Side-chain replacements in a minibinder designed against ribosomal silencing factor RsfS

The target was ribosomal silencing factor RsfS from Planctomycetota: MAKTRSTARRLAVRMARVCAENRCADVAVLDLRKLSPVTDFFVLATGTSDRQMRTVAHRAAQEGKELGDKPFGVEGVGPHPGGADHAQWILIDYVDVVVHVFTAESRKYYDLELLWGDATRIDWKRGWTPRDADDEAG

The starting binder was: QSRVEQQLYKVIDDLMYAAVPSIMKYLGFDDDDDDDDDDEDEAALRAGATALRMTYMLSEKLSNVKARQ

Co-folded model of the target and the binder:
Amino acid sequence: MAKTRSTARRLAVRMARVCAENRCADVAVLDLRKLSPVTDFFVLATGTSDRQMRTVAHRAAQEGKELGDKPFGVEGVGPHPGGADHAQWILIDYVDVVVHVFTAESRKYYDLELLWGDATRIDWKRGWTPRDADDEAG
Amino acid sequence: QSRVEQQLYKVIDDLMYAAVPSIMKYLGFDDDDDDDDDDEDEAALRAGATALRMTYMLSEKLSNVKARQ
């Protein structure tokens, strides 16, 4: 895994762009390398519905596969043990990158940005021109 | 301080709940006669393993927050 660190940042940026391309709002990349040994980056995104969020997770897995990365795990997390109706938080775990897709309500409820308020944010839009924006320019 | 602590409990509780299937399998509470689930067993363990990894991450943060009092 000599490439994992540079690949982790690139993977996180690519996952953020996948979320944005699939209609997620408020996409952010948190750099956790100085804050936790567990993972290097969080990608946070707000989805629009359970169905759309499952589609985003599928697209992220497809993009990871094209980059040579398979998720370590994909799972939904429920809002609390008291019997909430449905999971509103999907995790896609690439070990050094964890993608979090929330509904708007769940994003406010879990508020991971409060917990990691000291994390540096990666500018995932920088240099975002050769893939999507340039396809039509030819 | 107490706002971050309360938030950590909230997130940890739901992550622990999501980890239960993986913990139950690790402890041997699965039905083991159905070995045709080898690939699905591994996926289920890994799915709970992410929730468990995140629980660990947040629990360490909670410990640090409480120790700073």

All structures and statements about binding here came from computation rather than experiment.

The starting binder served as the template, the best design so far. The replacement K61R altered a helix 2 lysine that lay against target L115 and W116 and hydrogen-bonded to the L115 backbone. It was predicted to be harmful. Arginine kept the hydrogen bond and added a salt bridge to target D118, but no longer packed against L115, suggesting that close fit mattered more here than another charge pair.

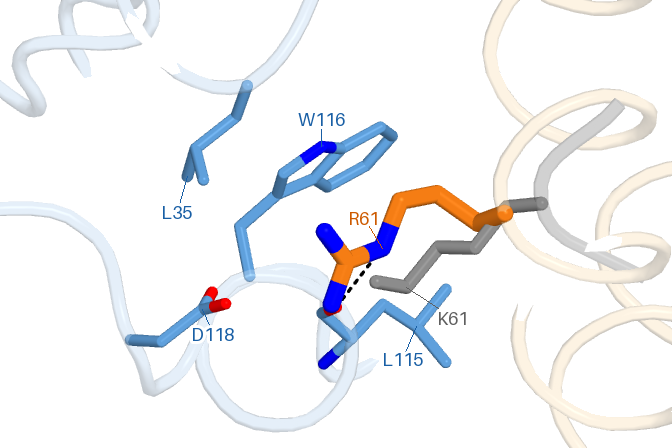
K61R near target L115, W116 and D118, with the old side chain gray, the new one orange and target residues blue. Throughout, dashed lines are the polar contacts of just the one model drawn; the discussion ignores those that don't recur across predictions.

Y17D/R46G/Y56E replaced binder residues that touched target P81, F72 and V38, respectively; R46 also hydrogen-bonded to the F72 backbone. The combination was predicted to be harmless, and the template stayed unchanged. All these contacts disappeared, with G46 only grazing target E75, so they appeared dispensable.

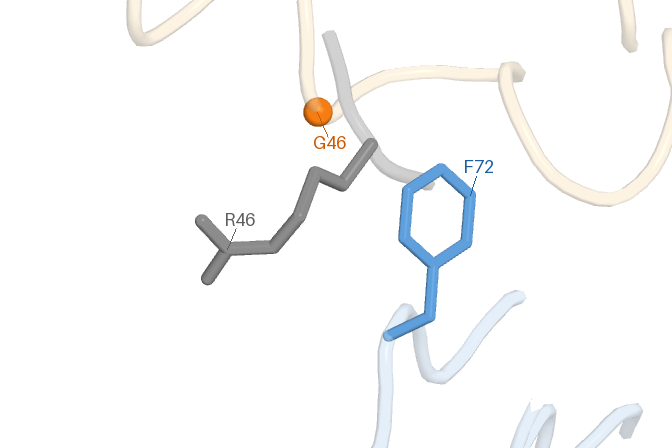
R46G beside target F72.

Q7F/D14S changed two polar residues in helix 1. Binder Q7 had hydrogen-bonded to the backbone of target Y109 and Y110 and touched L114 and L115, while binder D14 had hydrogen-bonded to target Y110 and touched P79 and H80. By the model, this variant was far less likely to bind. It could not be placed reliably on the target, possibly because anchoring hydrogen bonds were lost, though neither replacement could be blamed alone.

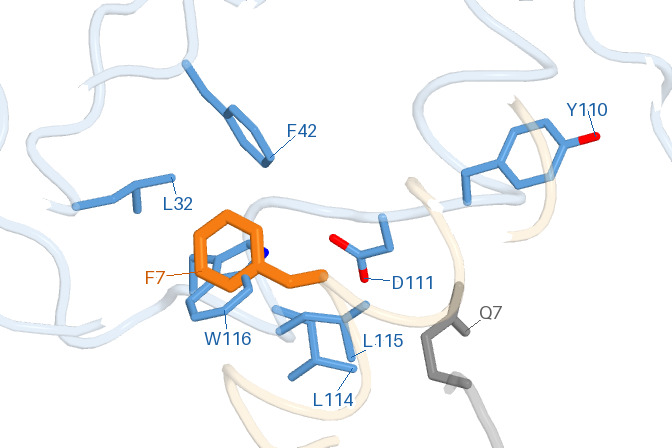
Q7F, laid onto the template's pose, near target Y110, L114 and L115.

D14F replaced only the aspartate facing target P79, H80 and Y110. A much weaker binder was expected, and no dependable binding arrangement emerged. Phenylalanine is bulkier and cannot reproduce the hydrogen bond to Y110, and either difference may have been responsible.

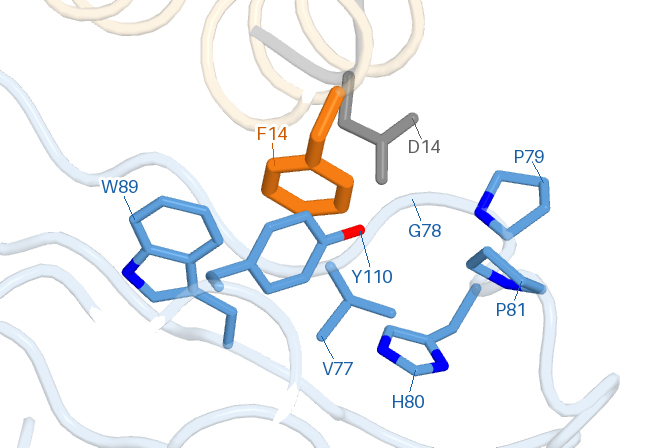
D14F near target P79, H80 and Y110.

V11Y altered a helix 1 valine nestled among target W89, Y110 and L112. The replacement was predicted to be very harmful. The binder's position became uncertain, probably because a hydrophobic space suited to valine could not hold a tyrosine ring.

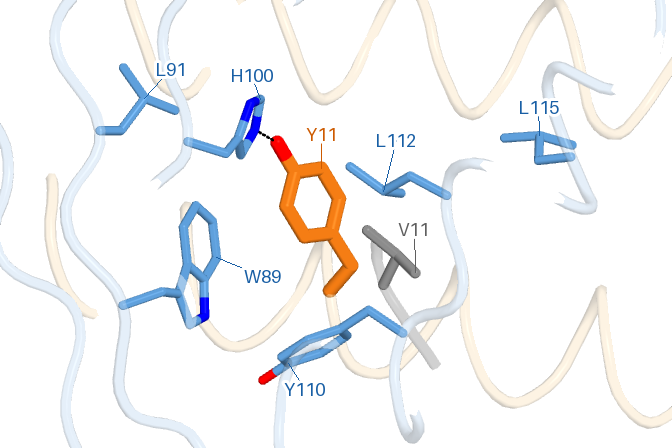
V11Y among target W89, Y110 and L112.

In R3P/K10Y, the binder's original arginine had only brushed target L114, whereas its lysine had rested on target Y109 and hydrogen-bonded to that residue's backbone. The model made binding far less likely. P3 had no lasting contact, and Y10 scarcely reached Y109. The lost lysine interaction, or proline disturbing the start of helix 1, could have explained this.

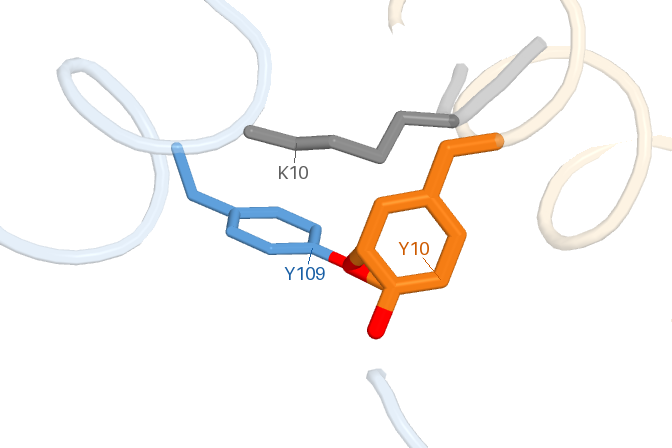
K10Y beside target Y109.

K10E/A51E/R53F spanned both helices. Binder K10 had engaged target Y109, and the A51 backbone had hydrogen-bonded to target E75. Binder R53 had formed a salt bridge with target D93 and hydrogen bonds to the V38 and V95 backbones. The variant was expected to be a far weaker binder, and its placement was unresolved. Removing the salt bridge and putting a carboxylate near E75 were both plausible causes.

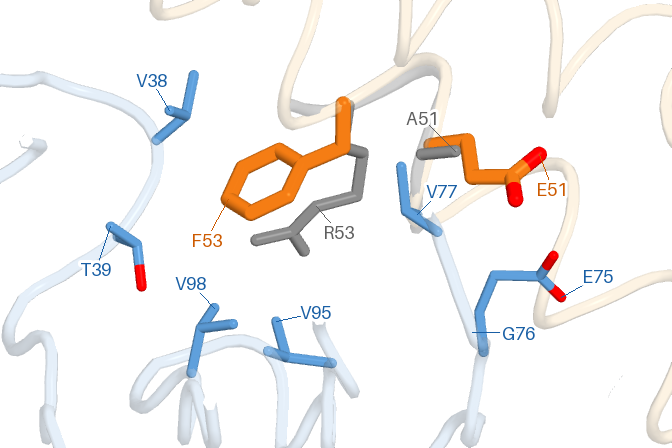
R53F and A51E near target V38, E75 and V95.

R46A/M57L removed the binder arginine at target F72 and a helix 2 methionine lying among target S36, V38, T39, F42 and W116. Binding was about as likely as before, by the model, and the template was retained. A46 lost F72, again suggesting that the arginine was unnecessary, while the similarly sized L57 kept all of methionine's partners except S36.

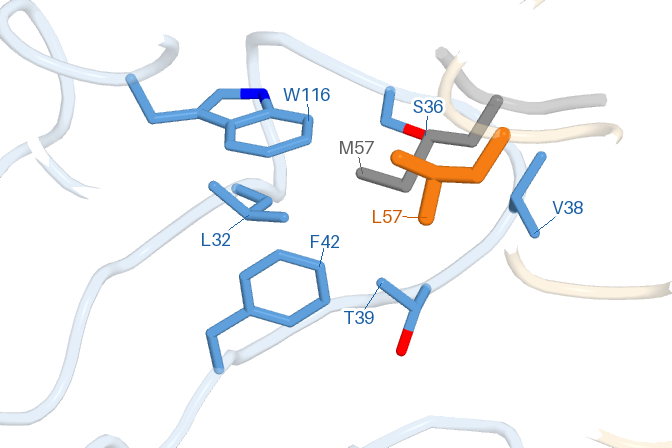
M57L among target S36, V38, T39, F42 and W116.

R46H/A49L changed two helix 2 residues that both touched target F72. The pair was predicted to be helpful and became the template. H46 preserved the packing and backbone hydrogen bond, and L49 also met F72. Elsewhere, binder S22 gained a hydrogen bond to target E75 and binder M54 reached target H100, although binder T50 left E75. Leucine may have covered the F72 ring better than alanine, but its effect was not isolated.

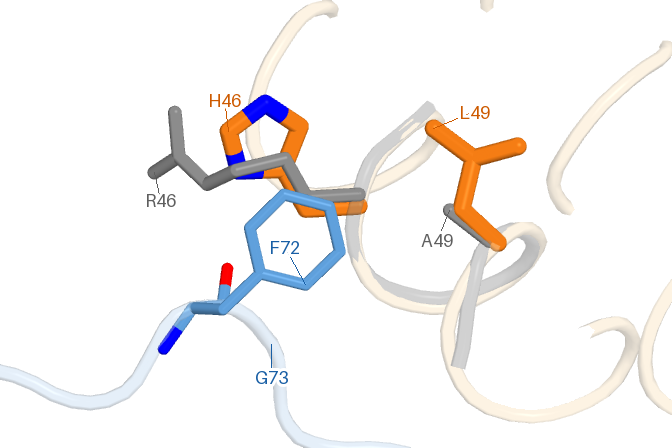
R46H and A49L beside target F72 and G73.

On this template, K10G/L49V shortened the side chains resting on target Y109 and F72, respectively. A weaker binder was expected. V49 still reached F72, but G10 lost Y109. That loss may have contributed, as may the lower helix propensity of glycine and valine.

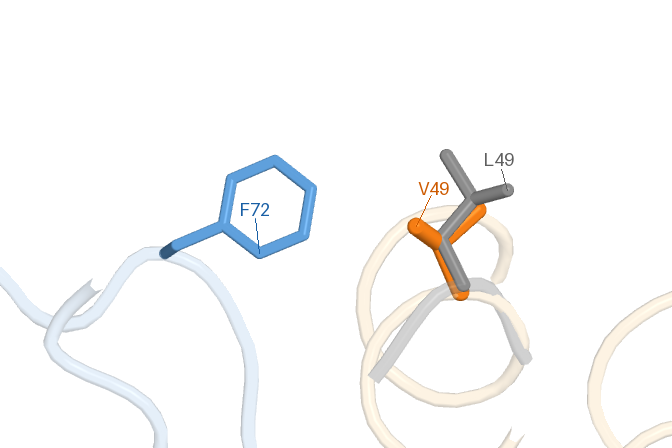
L49V beside target F72.

T50L/A51F enlarged neighboring residues in helix 2. Binder T50 had touched target L91 and hydrogen-bonded to D93, while binder A51 had only skimmed target E75. The pair was predicted to be strongly harmful. L50 lay against target E75, L91 and D93, and F51 against target E75 and V77. The added packing probably failed to offset losing the hydrogen bond and covering acidic groups with nonpolar side chains.

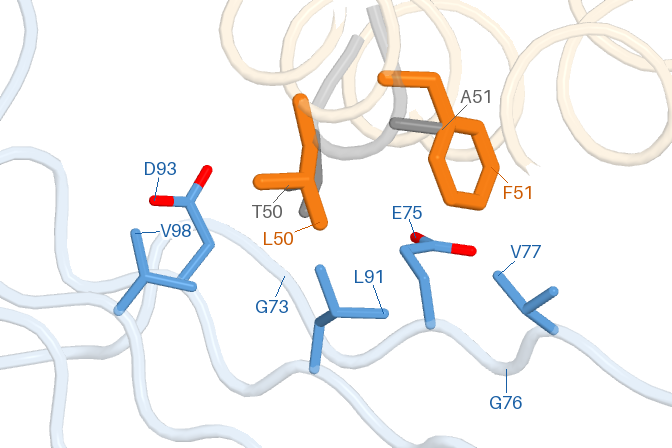
T50L and A51F near target E75, V77, L91 and D93.

A19E replaced a helix 1 alanine in marginal contact with target E75. By the model, the variant was less likely to bind. The contact remained marginal, but binder S22 lost its hydrogen bond to E75, and packing shifted around binder T50 and M54. Repulsion between the two glutamates was a possible cause.

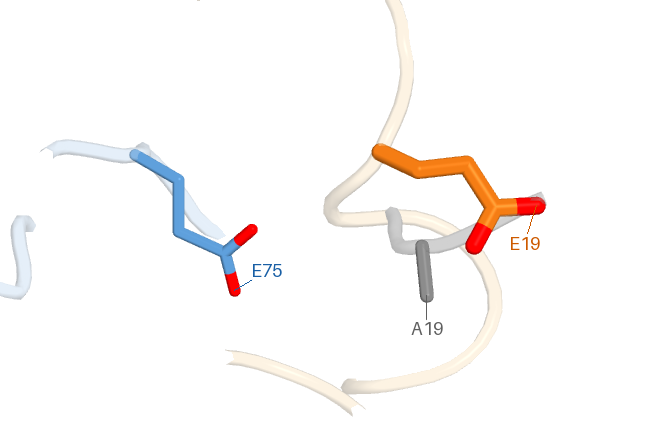
A19E beside target E75.

H46V/K61V exchanged two binder residues that hydrogen-bonded to the target backbone, at F72 and L115, respectively. This variant was expected to bind much more weakly. V46 touched target F72 and G73, V61 kept only target W116, and both hydrogen bonds vanished. Because position 46 had tolerated glycine and alanine in earlier combinations, losing K61 seemed the likelier cause.

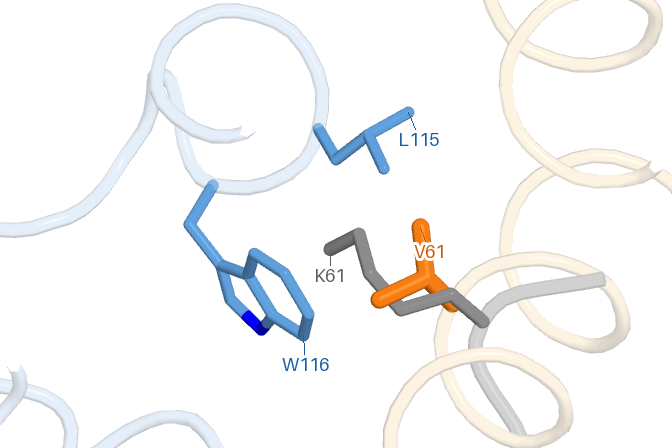
K61V beside target L115 and W116.

L8I/F29L/M57Q changed a helix 1 leucine on target L115, a loop phenylalanine with no lasting target contact, and the methionine against target V38, T39, F42 and W116. The set was predicted to be helpful and was carried forward as the template. I8 stayed on L115, and L29 remained off the interface. Q57 kept most of the packing and hydrogen-bonded to target S36. Nearby, binder M54 gained target L112 and W116, and binder R53 traded its hydrogen bond to target V38 for one to T39. Glutamine may have suited this partly polar site, although the three replacements were not separated.

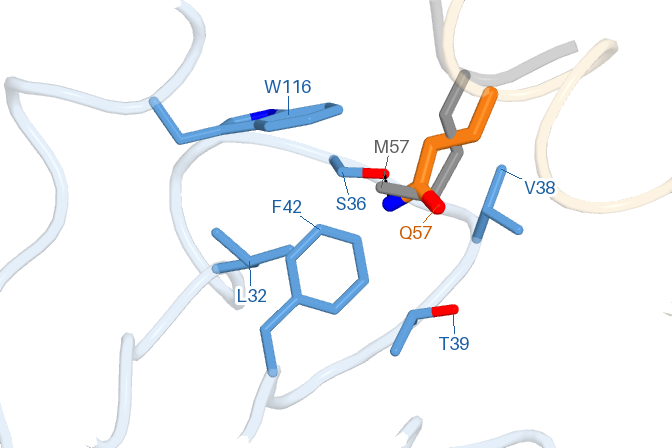
M57Q among target S36, V38, F42 and W116.

V4I enlarged a helix 1 valine that just reached target L115. It was predicted to be harmless but brought no gain, and was not kept. I4 settled against target L114, a contact perhaps too peripheral to matter.

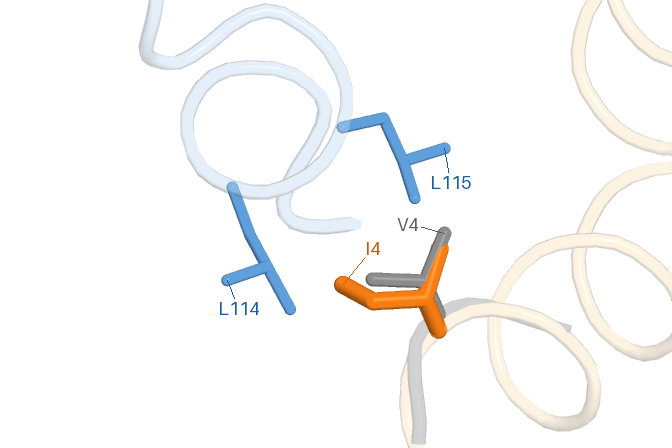
V4I beside target L114 and L115.

D14Y/Y56E replaced the binder aspartate hydrogen-bonded to target Y110 and the tyrosine lying on target V38. Binding became far less likely, by the model, and no reliable complex was obtained. Since Y56E had been tolerated in an earlier combination and D14F alone had not, the ring at position 14 was probably responsible.

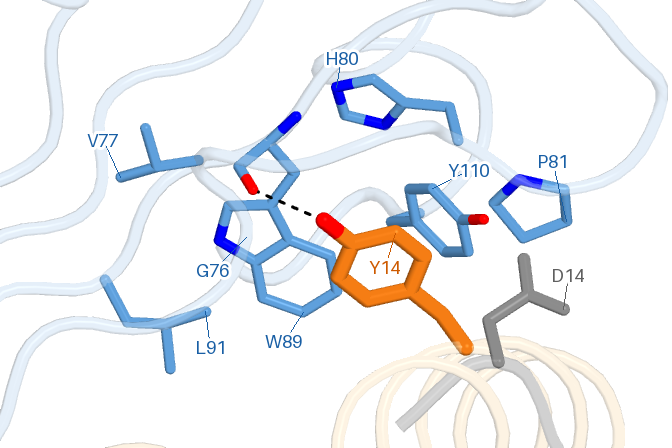
D14Y near target H80, W89 and Y110.

P21K replaced a helix 1 proline that had no persistent contact with the target. The variant was expected to be a stronger binder and became the template. K21 made no persistent contact either, so contacts did not explain the gain; removing proline may have steadied the helix.

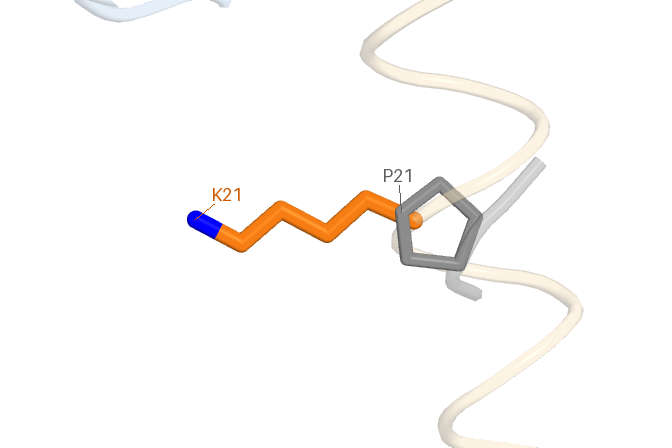
P21K, with no target residue close enough to be drawn.

The best design overall carried L8I/P21K/F29L/R46H/A49L/M57Q, had a confidently modelled interface and was predicted to be far more likely to bind than the starting binder. Its sequence was: QSRVEQQIYKVIDDLMYAAVKSIMKYLGLDDDDDDDDDDEDEAALHAGLTALRMTYQLSEKLSNVKARQ

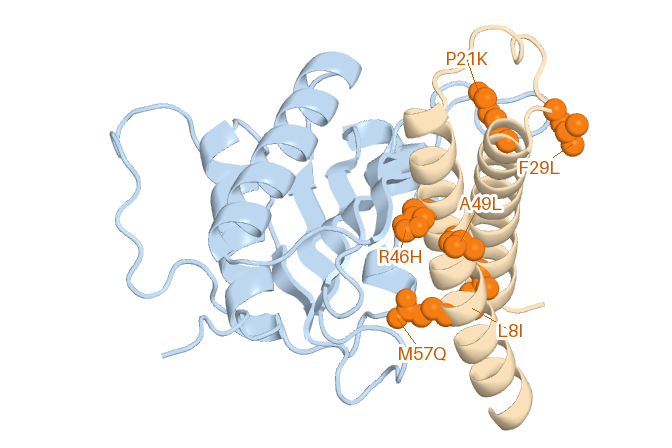
The final complex, with the target pale blue, the binder pale orange and side chains that differ from the start as orange spheres.

Overall, the predictions favored two helices combining closely fitted hydrophobic side chains with specific hydrogen bonds. In helix 1, the clearest preferences were a compact V11 against target W89 and Y110 and a small polar D14 bonded to Y110. Binder Q7 and K10 supplied hydrogen bonds to the target backbone around Y109, though they were replaced only in combinations. In helix 2, lysine was preferred at position 61, against target L115 and W116. Combined replacements also supported binder T50 and R53 as polar partners for target D93, H46 and L49 at target F72, and Q57 at target S36, while the untested binder M54 provided broad hydrophobic packing. Binder positions 4, 17, 46 and 56 appeared tolerant, and lysine was favored over proline at 21. The predictions disfavored aromatic rings at 11 or 14, acidic or bulky additions near target E75, and exchanging the hydrogen bonds to target D93 for nonpolar contact.